The target, ribosomal RNA large subunit methyltransferase E from Borreliaceae (possibly one domain of it), had this sequence: MNDEYSQKAKREGYLARSVYKLIEINEKFSLFSYGNVLDIGASPGSFSQYAYKKLKRGILVAVDINDIGLRHVDNFYFVKGDIFSDDTVFKINTLGPYSLVISDAAPRTTGNRLVDTSNSFNLSMRIIDLSLEVLIKKGNLLVKVFQGGDEIQIFKKFEKYFKFVKKIRPKAVRKNSFEIYFLGKSFGK

The starting binder was a nanobody with this sequence: QVQLVESGGGVVQPGRSLRLSCAASGFTDDIYLMGWYRQAPGKQRELVASIAIITGTPNYADSVKGRFTISRDNSKNTMYLQMNSLKPEDTAVYYCATQTYVTDIGRGVVHWGQGTQVTVSS

A model of the two together, with the target as the first chain:
Amino acid sequence: MNDEYSQKAKREGYLARSVYKLIEINEKFSLFSYGNVLDIGASPGSFSQYAYKKLKRGILVAVDINDIGLRHVDNFYFVKGDIFSDDTVFKINTLGPYSLVISDAAPRTTGNRLVDTSNSFNLSMRIIDLSLEVLIKKGNLLVKVFQGGDEIQIFKKFEKYFKFVKKIRPKAVRKNSFEIYFLGKSFGK
Amino acid sequence: QVQLVESGGGVVQPGRSLRLSCAASGFTDDIYLMGWYRQAPGKQRELVASIAIITGTPNYADSVKGRFTISRDNSKNTMYLQMNSLKPEDTAVYYCATQTYVTDIGRGVVHWGQGTQVTVSS
Repeated sequence: MNDEYSQKAKREGYLARSVYKLIEINEKFSLFSYGNVLDIGASPGSFSQYAYKKLKRGILVAVDINDIGLRHVDNFYFVKGDIFSDDTVFKINTLGPYSLVISDAAPRTTGNRLVDTSNSFNLSMRIIDLSLEVLIKKGNLLVKVFQGGDEIQIFKKFEKYFKFVKKIRPKAVRKNSFEIYFLGKSFGK
Repeated sequence: QVQLVESGGGVVQPGRSLRLSCAASGFTDDIYLMGWYRQAPGKQRELVASIAIITGTPNYADSVKGRFTISRDNSKNTMYLQMNSLKPEDTAVYYCATQTYVTDIGRGVVHWGQGTQVTVSS
């Protein structure tokens, strides 16, 4: 039995255990309000599964390079694309704006610490920059960040644009993981 | 009444410059994004450049990076597109657009200008 959260995910119909990180954070901080939700790096789809259940008069847009394990349903849109691509950004903007952006995205590891740290930072910064373009005033942002020193610049960007900022390590995070989540509430102060 | 008034279009030779202007007025909802789109005959409307209102951060289509610059007058809802090193493939109708958020329905609304023609021909 490798993991209680993985077994719970299977029993509850979630595509991955990572969903319990989002559930815990939402229960504590109330992320969802009226409006559209964007899930960046959505594959396989566990954050999207939960977010769809929490929609309040809006649509859910999921974006990933890889296919998502979710069926097409009303008020759900999947954008298969790379967030570094203009075409993908245009599609996201056309469906926007968003009251909440969530992301559990991580780059593939190469096994080289310097390369992996740089890739993680570049991805996190791109997700944040795109989010700041498409969020409504008073919107919320939740982004996975890997601890490694570079997260200080990310945290300062959150402090600049959000009224409330939190660093969160949910209980569902594996013990040896360096991941945390940055929460920004109330964009544009 | 919401108004977007474009100006600055025209006919120019390749390699020359034009500056487009868009004056926005009459908005009651918060504008969160302003931009320039273009449409060549028989083609889909495409993003050229945008600017996020809260951050001031611009975004550019790959085809115009390094040649076009979007900017905004801080004292007005006026947006500019400086178009340098123009090429025949830049020939299109250029539309100013603003995106607002309508709280009552929880979604964005896009407002378009009437468009201004830019023709780049030798």

Residues are numbered sequentially along each chain, without an antibody numbering scheme. The site combined helical target residues, including D86, F90, N93, L132, E133 and Y161, with loop residues such as P97, I136, K137, F187 and G188. In the starting model, the binder's CDR1 laid Y32 against target P97 and L33 against target E133. In CDR2, S50 hydrogen-bonded to target E133, I54 rested on target K137, F187 and G188, and T55 met target L132, Y161 and F187. CDR3 set Y101 against target P97 and I136. From the framework, Y37 leaned on target F90, while D62 made a backbone hydrogen bond with target D86, leaving two negative charges close together.

All structures and outcomes here were computed rather than measured, with each effect reflecting how a structure prediction rated the interface.

The first round tried Y101→M in CDR3, and it scored below the starting design. The tyrosine had lain against target P97 and I136, whereas the methionine variant could not be placed reliably on the target. A flat aromatic ring often pairs well with proline, and a flexible thioether chain may have been a poor replacement. The tyrosine stayed.

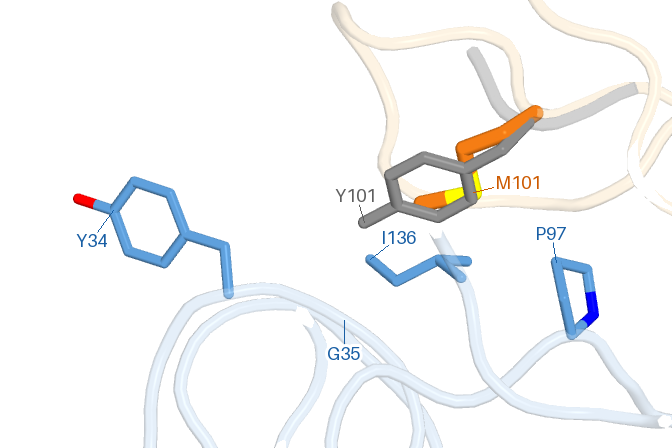
Y101→M is shown with the old side chain in gray, the new one in orange, and target Y34, G35, P97 and I136 in blue. These views use one predicted model apiece and draw its polar contacts as dashes; the description keeps to bonds found in a majority of the models.

Round 2 made Y32→M in CDR1, which ranked about level with the start. Contact moved from target P97 to target I136, and binder Q99 gained both a hydrogen bond to the backbone of target G96 and contact with P97. These exchanges may have offset one another, and the substitution was not kept.

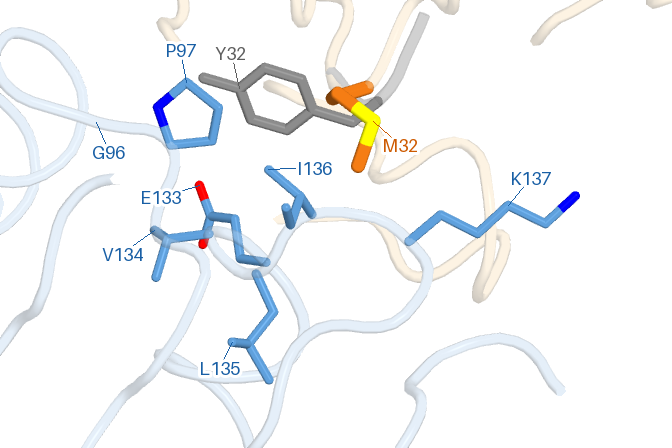
Y32→M is shown with target G96, P97 and E133 through K137.

In round 3, G108→F in CDR3 came out behind in the prediction. The glycine had only brushed target G96 and P97, and with phenylalanine no dependable binding arrangement emerged. Glycine lets a loop pass close to another surface, so there may have been too little room for a ring.

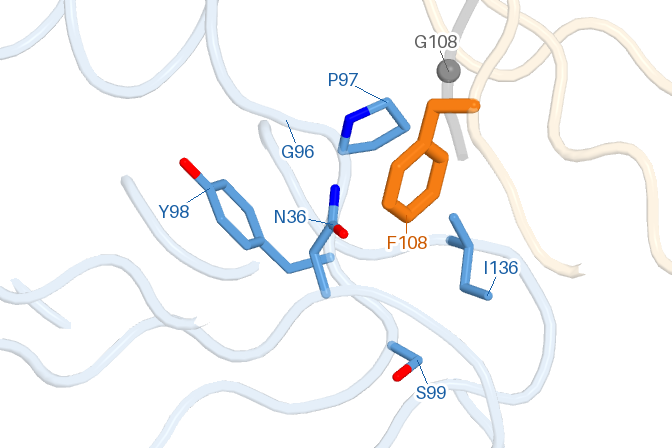
G108→F is shown with target N36, G96 through S99, and I136.

Round 4 tested I54→T in CDR2, and the calculation disfavored it. Isoleucine had covered target K137, F187 and G188, but the threonine variant's placement was uncertain. A phenyl ring and the hydrocarbon stem of a lysine offer a nonpolar surface, which probably suited the smaller, more polar threonine less well.

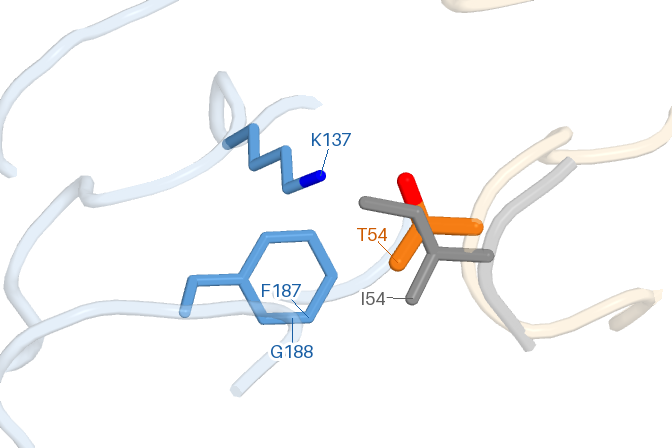
I54→T is shown with target K137, F187 and G188.

Round 5 brought Q99→K in CDR3, with essentially no change in rank. Lysine grazed target N93 just as glutamine had, and binder Y37 lost its contact with target F90. A positive charge alone appeared to add little, and the starting design remained the running best.

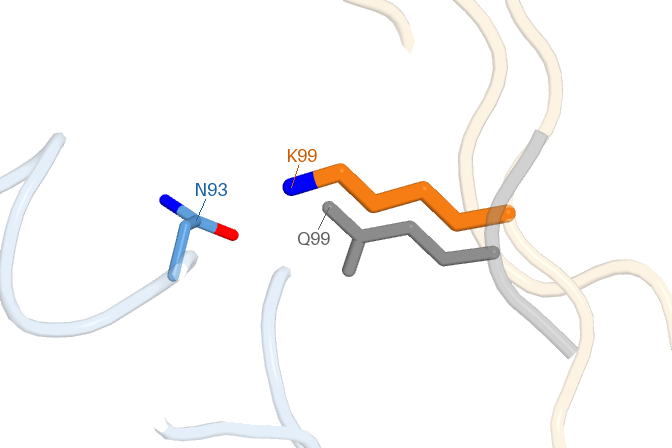
Q99→K is shown with target N93.

Round 6 combined N59→D in CDR2 with Q99→H and G108→R in CDR3, for a predicted loss. The original residues had made only light contacts: N59 with target V89 and E133, Q99 with target N93, and G108 with target G96 and P97. The variant gave no trustworthy complex. An aspartate near acidic E133 or a long side chain in place of glycine could have been responsible, but their effects could not be separated.

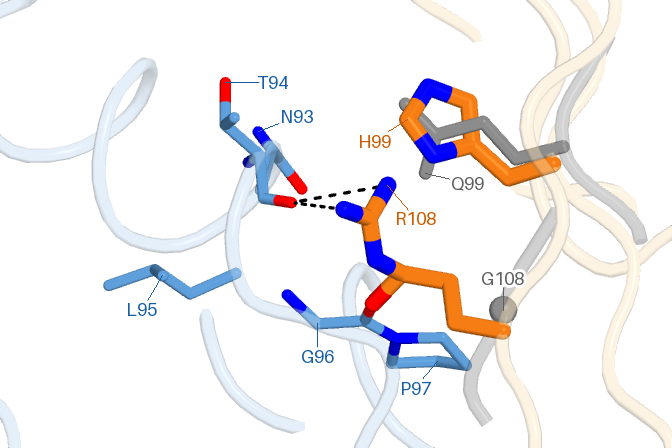
G108→R and Q99→H are shown with target N93 through P97.

Round 7 changed one residue in each CDR, with Y32→E, I54→L and G106→Y, and ranked lower than the start. Binder Y32 had rested on target P97, I54 on the patch around target F187, and G106 had skimmed target G35 and N36. The new model was too uncertain to read contacts from, so the loss could not be assigned to the added charge, the altered branching or the extra bulk.

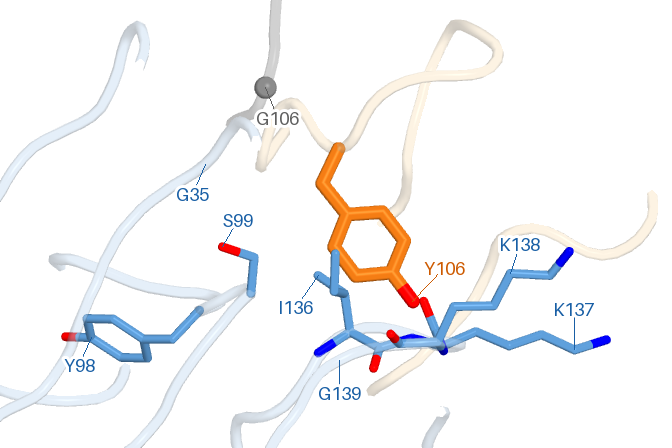
G106→Y, with the variant laid onto the earlier design's pose, is shown with target G35, Y98, S99 and I136 through G139.

In round 8, Q99→R scored far above the starting design and became the running best. Where glutamine had hardly reached target N93, arginine lay against it and hydrogen-bonded to its backbone. The hydrogen bond from binder S50 to target E133 disappeared, apparently at an affordable cost. Since lysine had brought no gain, the likely advantage was the reach and geometry of arginine's flat guanidinium group, which is well suited to donating hydrogen bonds to a backbone carbonyl.

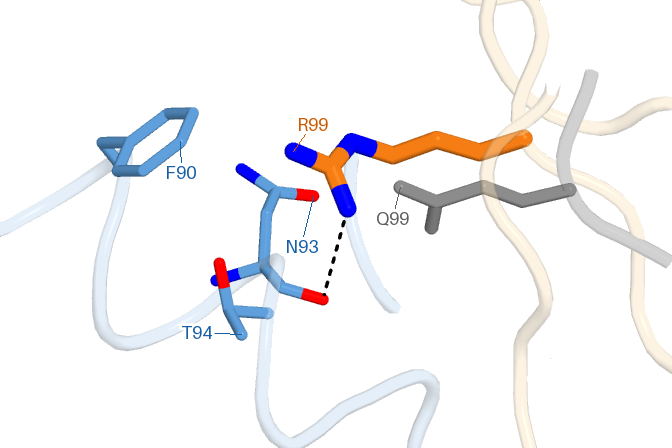
Q99→R is shown with target F90, N93 and T94.

Round 9 made R99→Y in that design, and it came out behind in the prediction. Tyrosine contacted target F90 and N93 but lacked arginine's hydrogen bond. Elsewhere, binder Y32 gained a hydrogen bond to the backbone of target N93, binder G106 gained a backbone hydrogen bond with target N36, and binder W112 met target F90, while binder T55 lost its backbone hydrogen bond with target Y161. The added contacts did not seem to repay the losses, so arginine stayed.

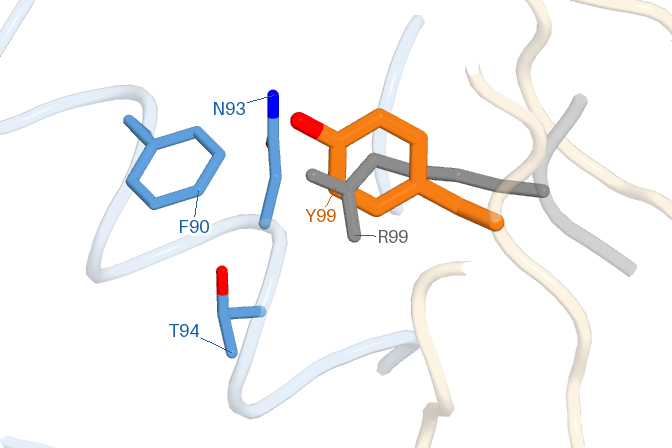
R99→Y is shown with target F90, N93 and T94.

Round 10 joined L33→F in CDR1 to Y101→I and R107→Y in CDR3, and the predicted loss was large. Binder L33 had sat against target E133, Y101 against target P97 and I136, and R107 lightly against target G96 and P97. No convincing placement remained. Removing the ring at position 101 was a plausible contributor, given round 1, though either new aromatic residue could also have fitted badly.

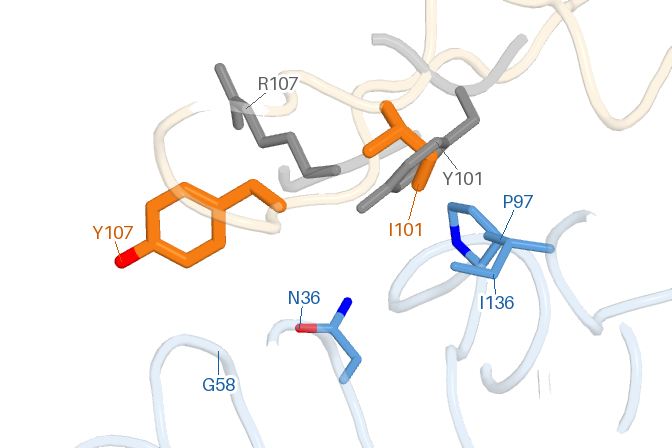
Y101→I and R107→Y are shown with target N36, G58, P97 and I136.

With A52→Y in CDR2, round 11 ranked far lower than the running best. The alanine had just reached target E133, and the tyrosine variant could not be positioned with any assurance. Light contact need not mean spare room: the methyl group probably occupied a space too tight for a phenol ring.

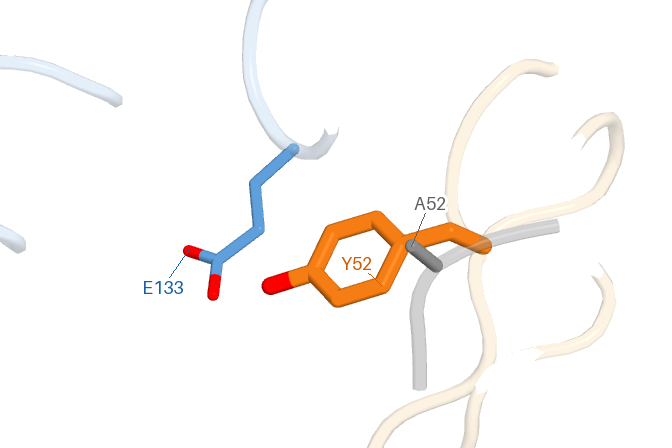
A52→Y is shown with target E133.

Round 12 tried T57→I in CDR2, which was favored by the calculation and carried forward alongside R99. Threonine had made no consistent contact, whereas isoleucine lightly touched target L132, K157 and Y161. The substitution preserved branching near the backbone while exchanging a hydroxyl for an ethyl group. That may have extended the binder's cover of a largely nonpolar patch, although contacts this faint offer only a partial explanation.

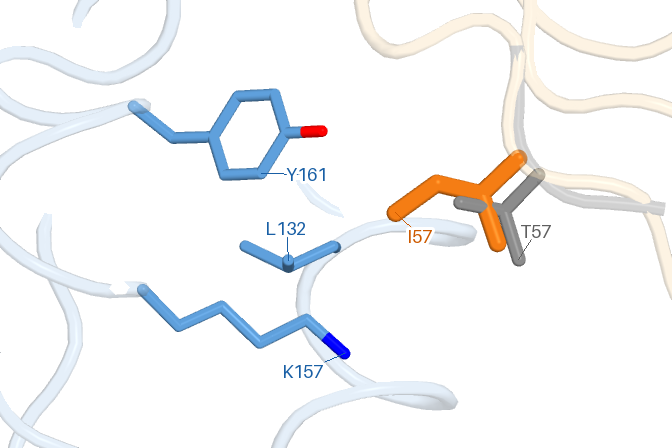
T57→I is shown with target L132, K157 and Y161.

Round 13 altered CDR3 with T103→P, D104→E and G106→L, and came out ahead in the prediction, so all three entered the running best. Position 103 had no persistent target contact before or after, while the longer E104 just reached target R57, an opposite charge. Binder G106 had only grazed target N36, but L106 made a backbone hydrogen bond with it and nestled against target G35 and R57. Leucine made the most visible difference, yet proline may also have stiffened the loop, and no substitution could be credited alone.

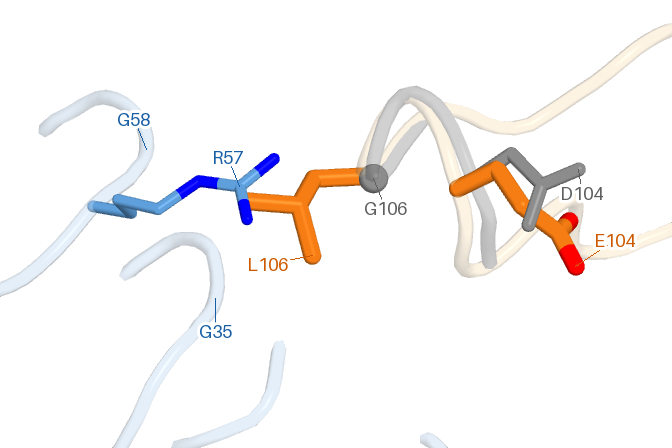
G106→L and D104→E are shown with target G35, R57 and G58.

In round 14, R99→G scored far below the new running best. Removing the side chain erased both the packing against target N93 and the hydrogen bond to its backbone, and glycine kept no stable contact. Binder S50 regained its hydrogen bond to target E133 and binder L106 reached target Y34, without making up the difference. This supported the reading of arginine as an anchor.

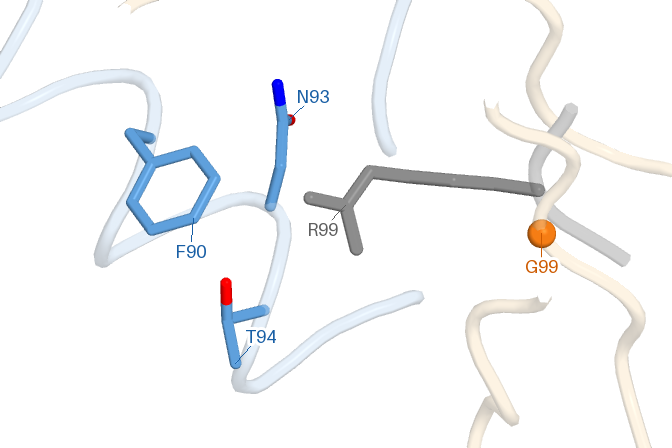
R99→G is shown with target F90, N93 and T94.

Round 15 combined L33→F, N59→V and Y101→N across the three CDRs and was strongly disfavored by the calculation. Beforehand, L33 had contacted target E133, N59 had brushed target D86 and R126, and Y101 had covered target P97 and I136. Afterward, the binder's position was unresolved. Like round 10, this variant enlarged position 33 and removed the ring at 101, making both suspects without distinguishing between them.

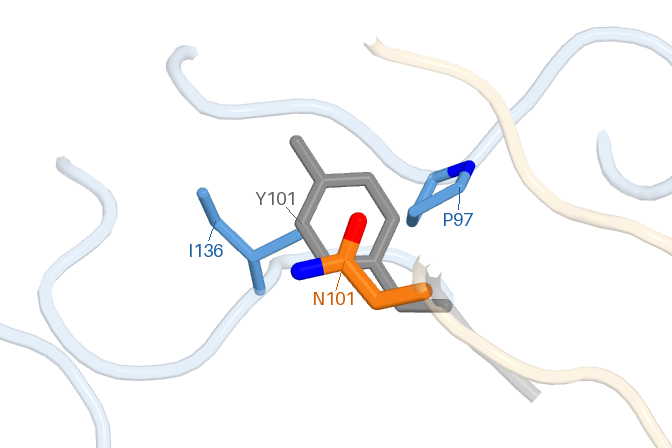
Y101→N is shown with target P97 and I136.

Round 16 applied R99→Y to the design now carrying I57 and the revised CDR3, and it again ranked lower. Tyrosine stayed against target N93 without bonding to its backbone, and binder W112 again met target F90. The loss was smaller than with glycine, suggesting that packing at this position was useful, and more so when joined by a hydrogen bond.

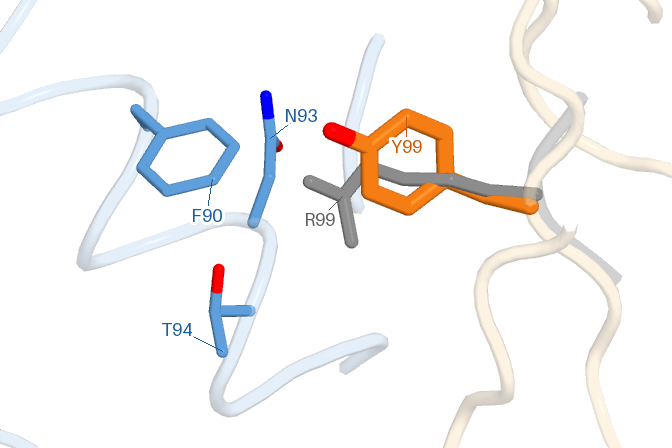
R99→Y is shown with target F90, N93 and T94.

Round 17 made G108→Y in CDR3 and brought a large predicted loss. In the running best, G108 formed a backbone-to-backbone hydrogen bond with target G96. Tyrosine instead leaned on target P97, and the binder shifted. Its I54 gained contact with target G188, but its L33, Y37 and R99 lost their packing against target E133, F90 and N93, respectively. Consistent with the phenylalanine result, bulk here seemed to prevent the backbones from approaching closely.

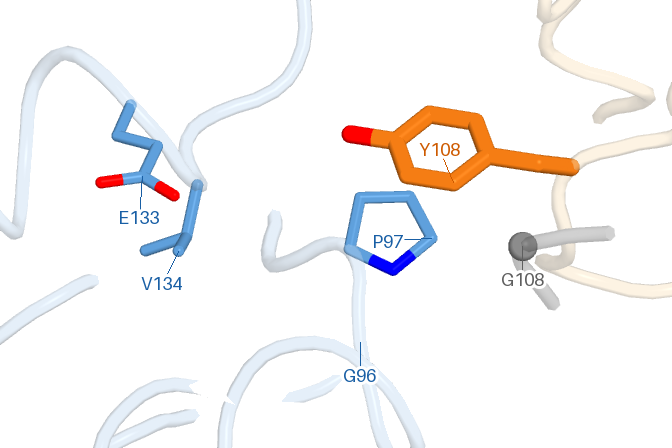
G108→Y is shown with target G96, P97, E133 and V134.

In round 18, A52→G in CDR2 scored about the same as the running best and was not kept. Alanine's faint contacts with target L132 and E133 vanished, while binder I54 picked up target G188. Taken with the tyrosine result, this suggested that smallness mattered more here than the methyl group itself.

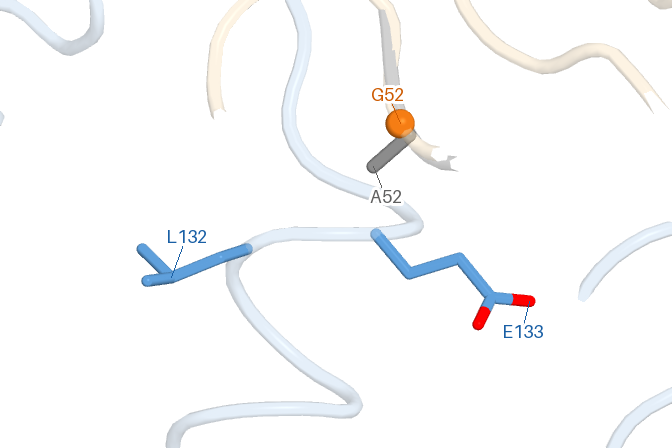
A52→G is shown with target L132 and E133.

The best design overall came from round 13 and carried T57→I, Q99→R, T103→P, D104→E and G106→L. It ranked far higher than the start, with a confidently predicted interface, and had this sequence: QVQLVESGGGVVQPGRSLRLSCAASGFTDDIYLMGWYRQAPGKQRELVASIAIITGIPNYADSVKGRFTISRDNSKNTMYLQMNSLKPEDTAVYYCATRTYVPEILRGVVHWGQGTQVTVSS

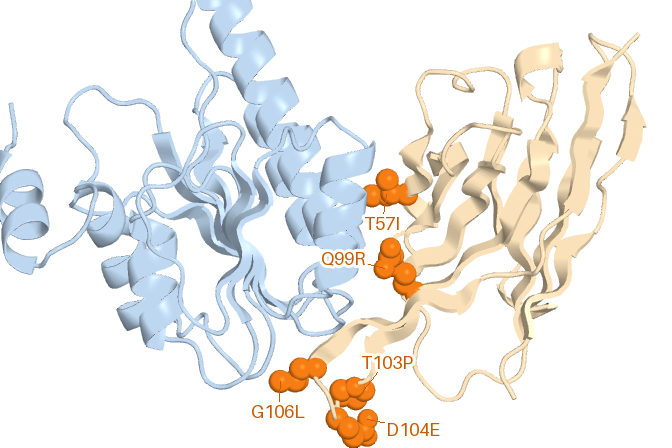
The whole final complex is shown with the target in pale blue, the binder in pale orange, and side chains that differ from the start as orange spheres.

Against this target, the predictions favored a CDR3 that combined close packing with hydrogen bonds to the target's backbone. The clearest preference was for arginine at binder position 99, engaging target N93, where lysine, tyrosine and glycine were not its equals. They also favored tyrosine at 101 against target P97 and I136, and glycine at 108 beside target G96. Leucine at 106, against target G35 and R57, was favored as part of a set with P103 and E104.

In CDR2, the predictions preferred nonpolar isoleucine to threonine at both 54 and 57, facing target F187 and Y161 respectively, and a small residue at 52. Binder Y32, L33, Y37, L47 and T55 completed the modelled interface, though only Y32 was changed on its own, and it tolerated methionine. The changes to avoid, by these calculations, were adding bulk at binder positions 52 or 108, shrinking 54 to a polar residue, removing the ring at 101 and giving up the arginine at 99.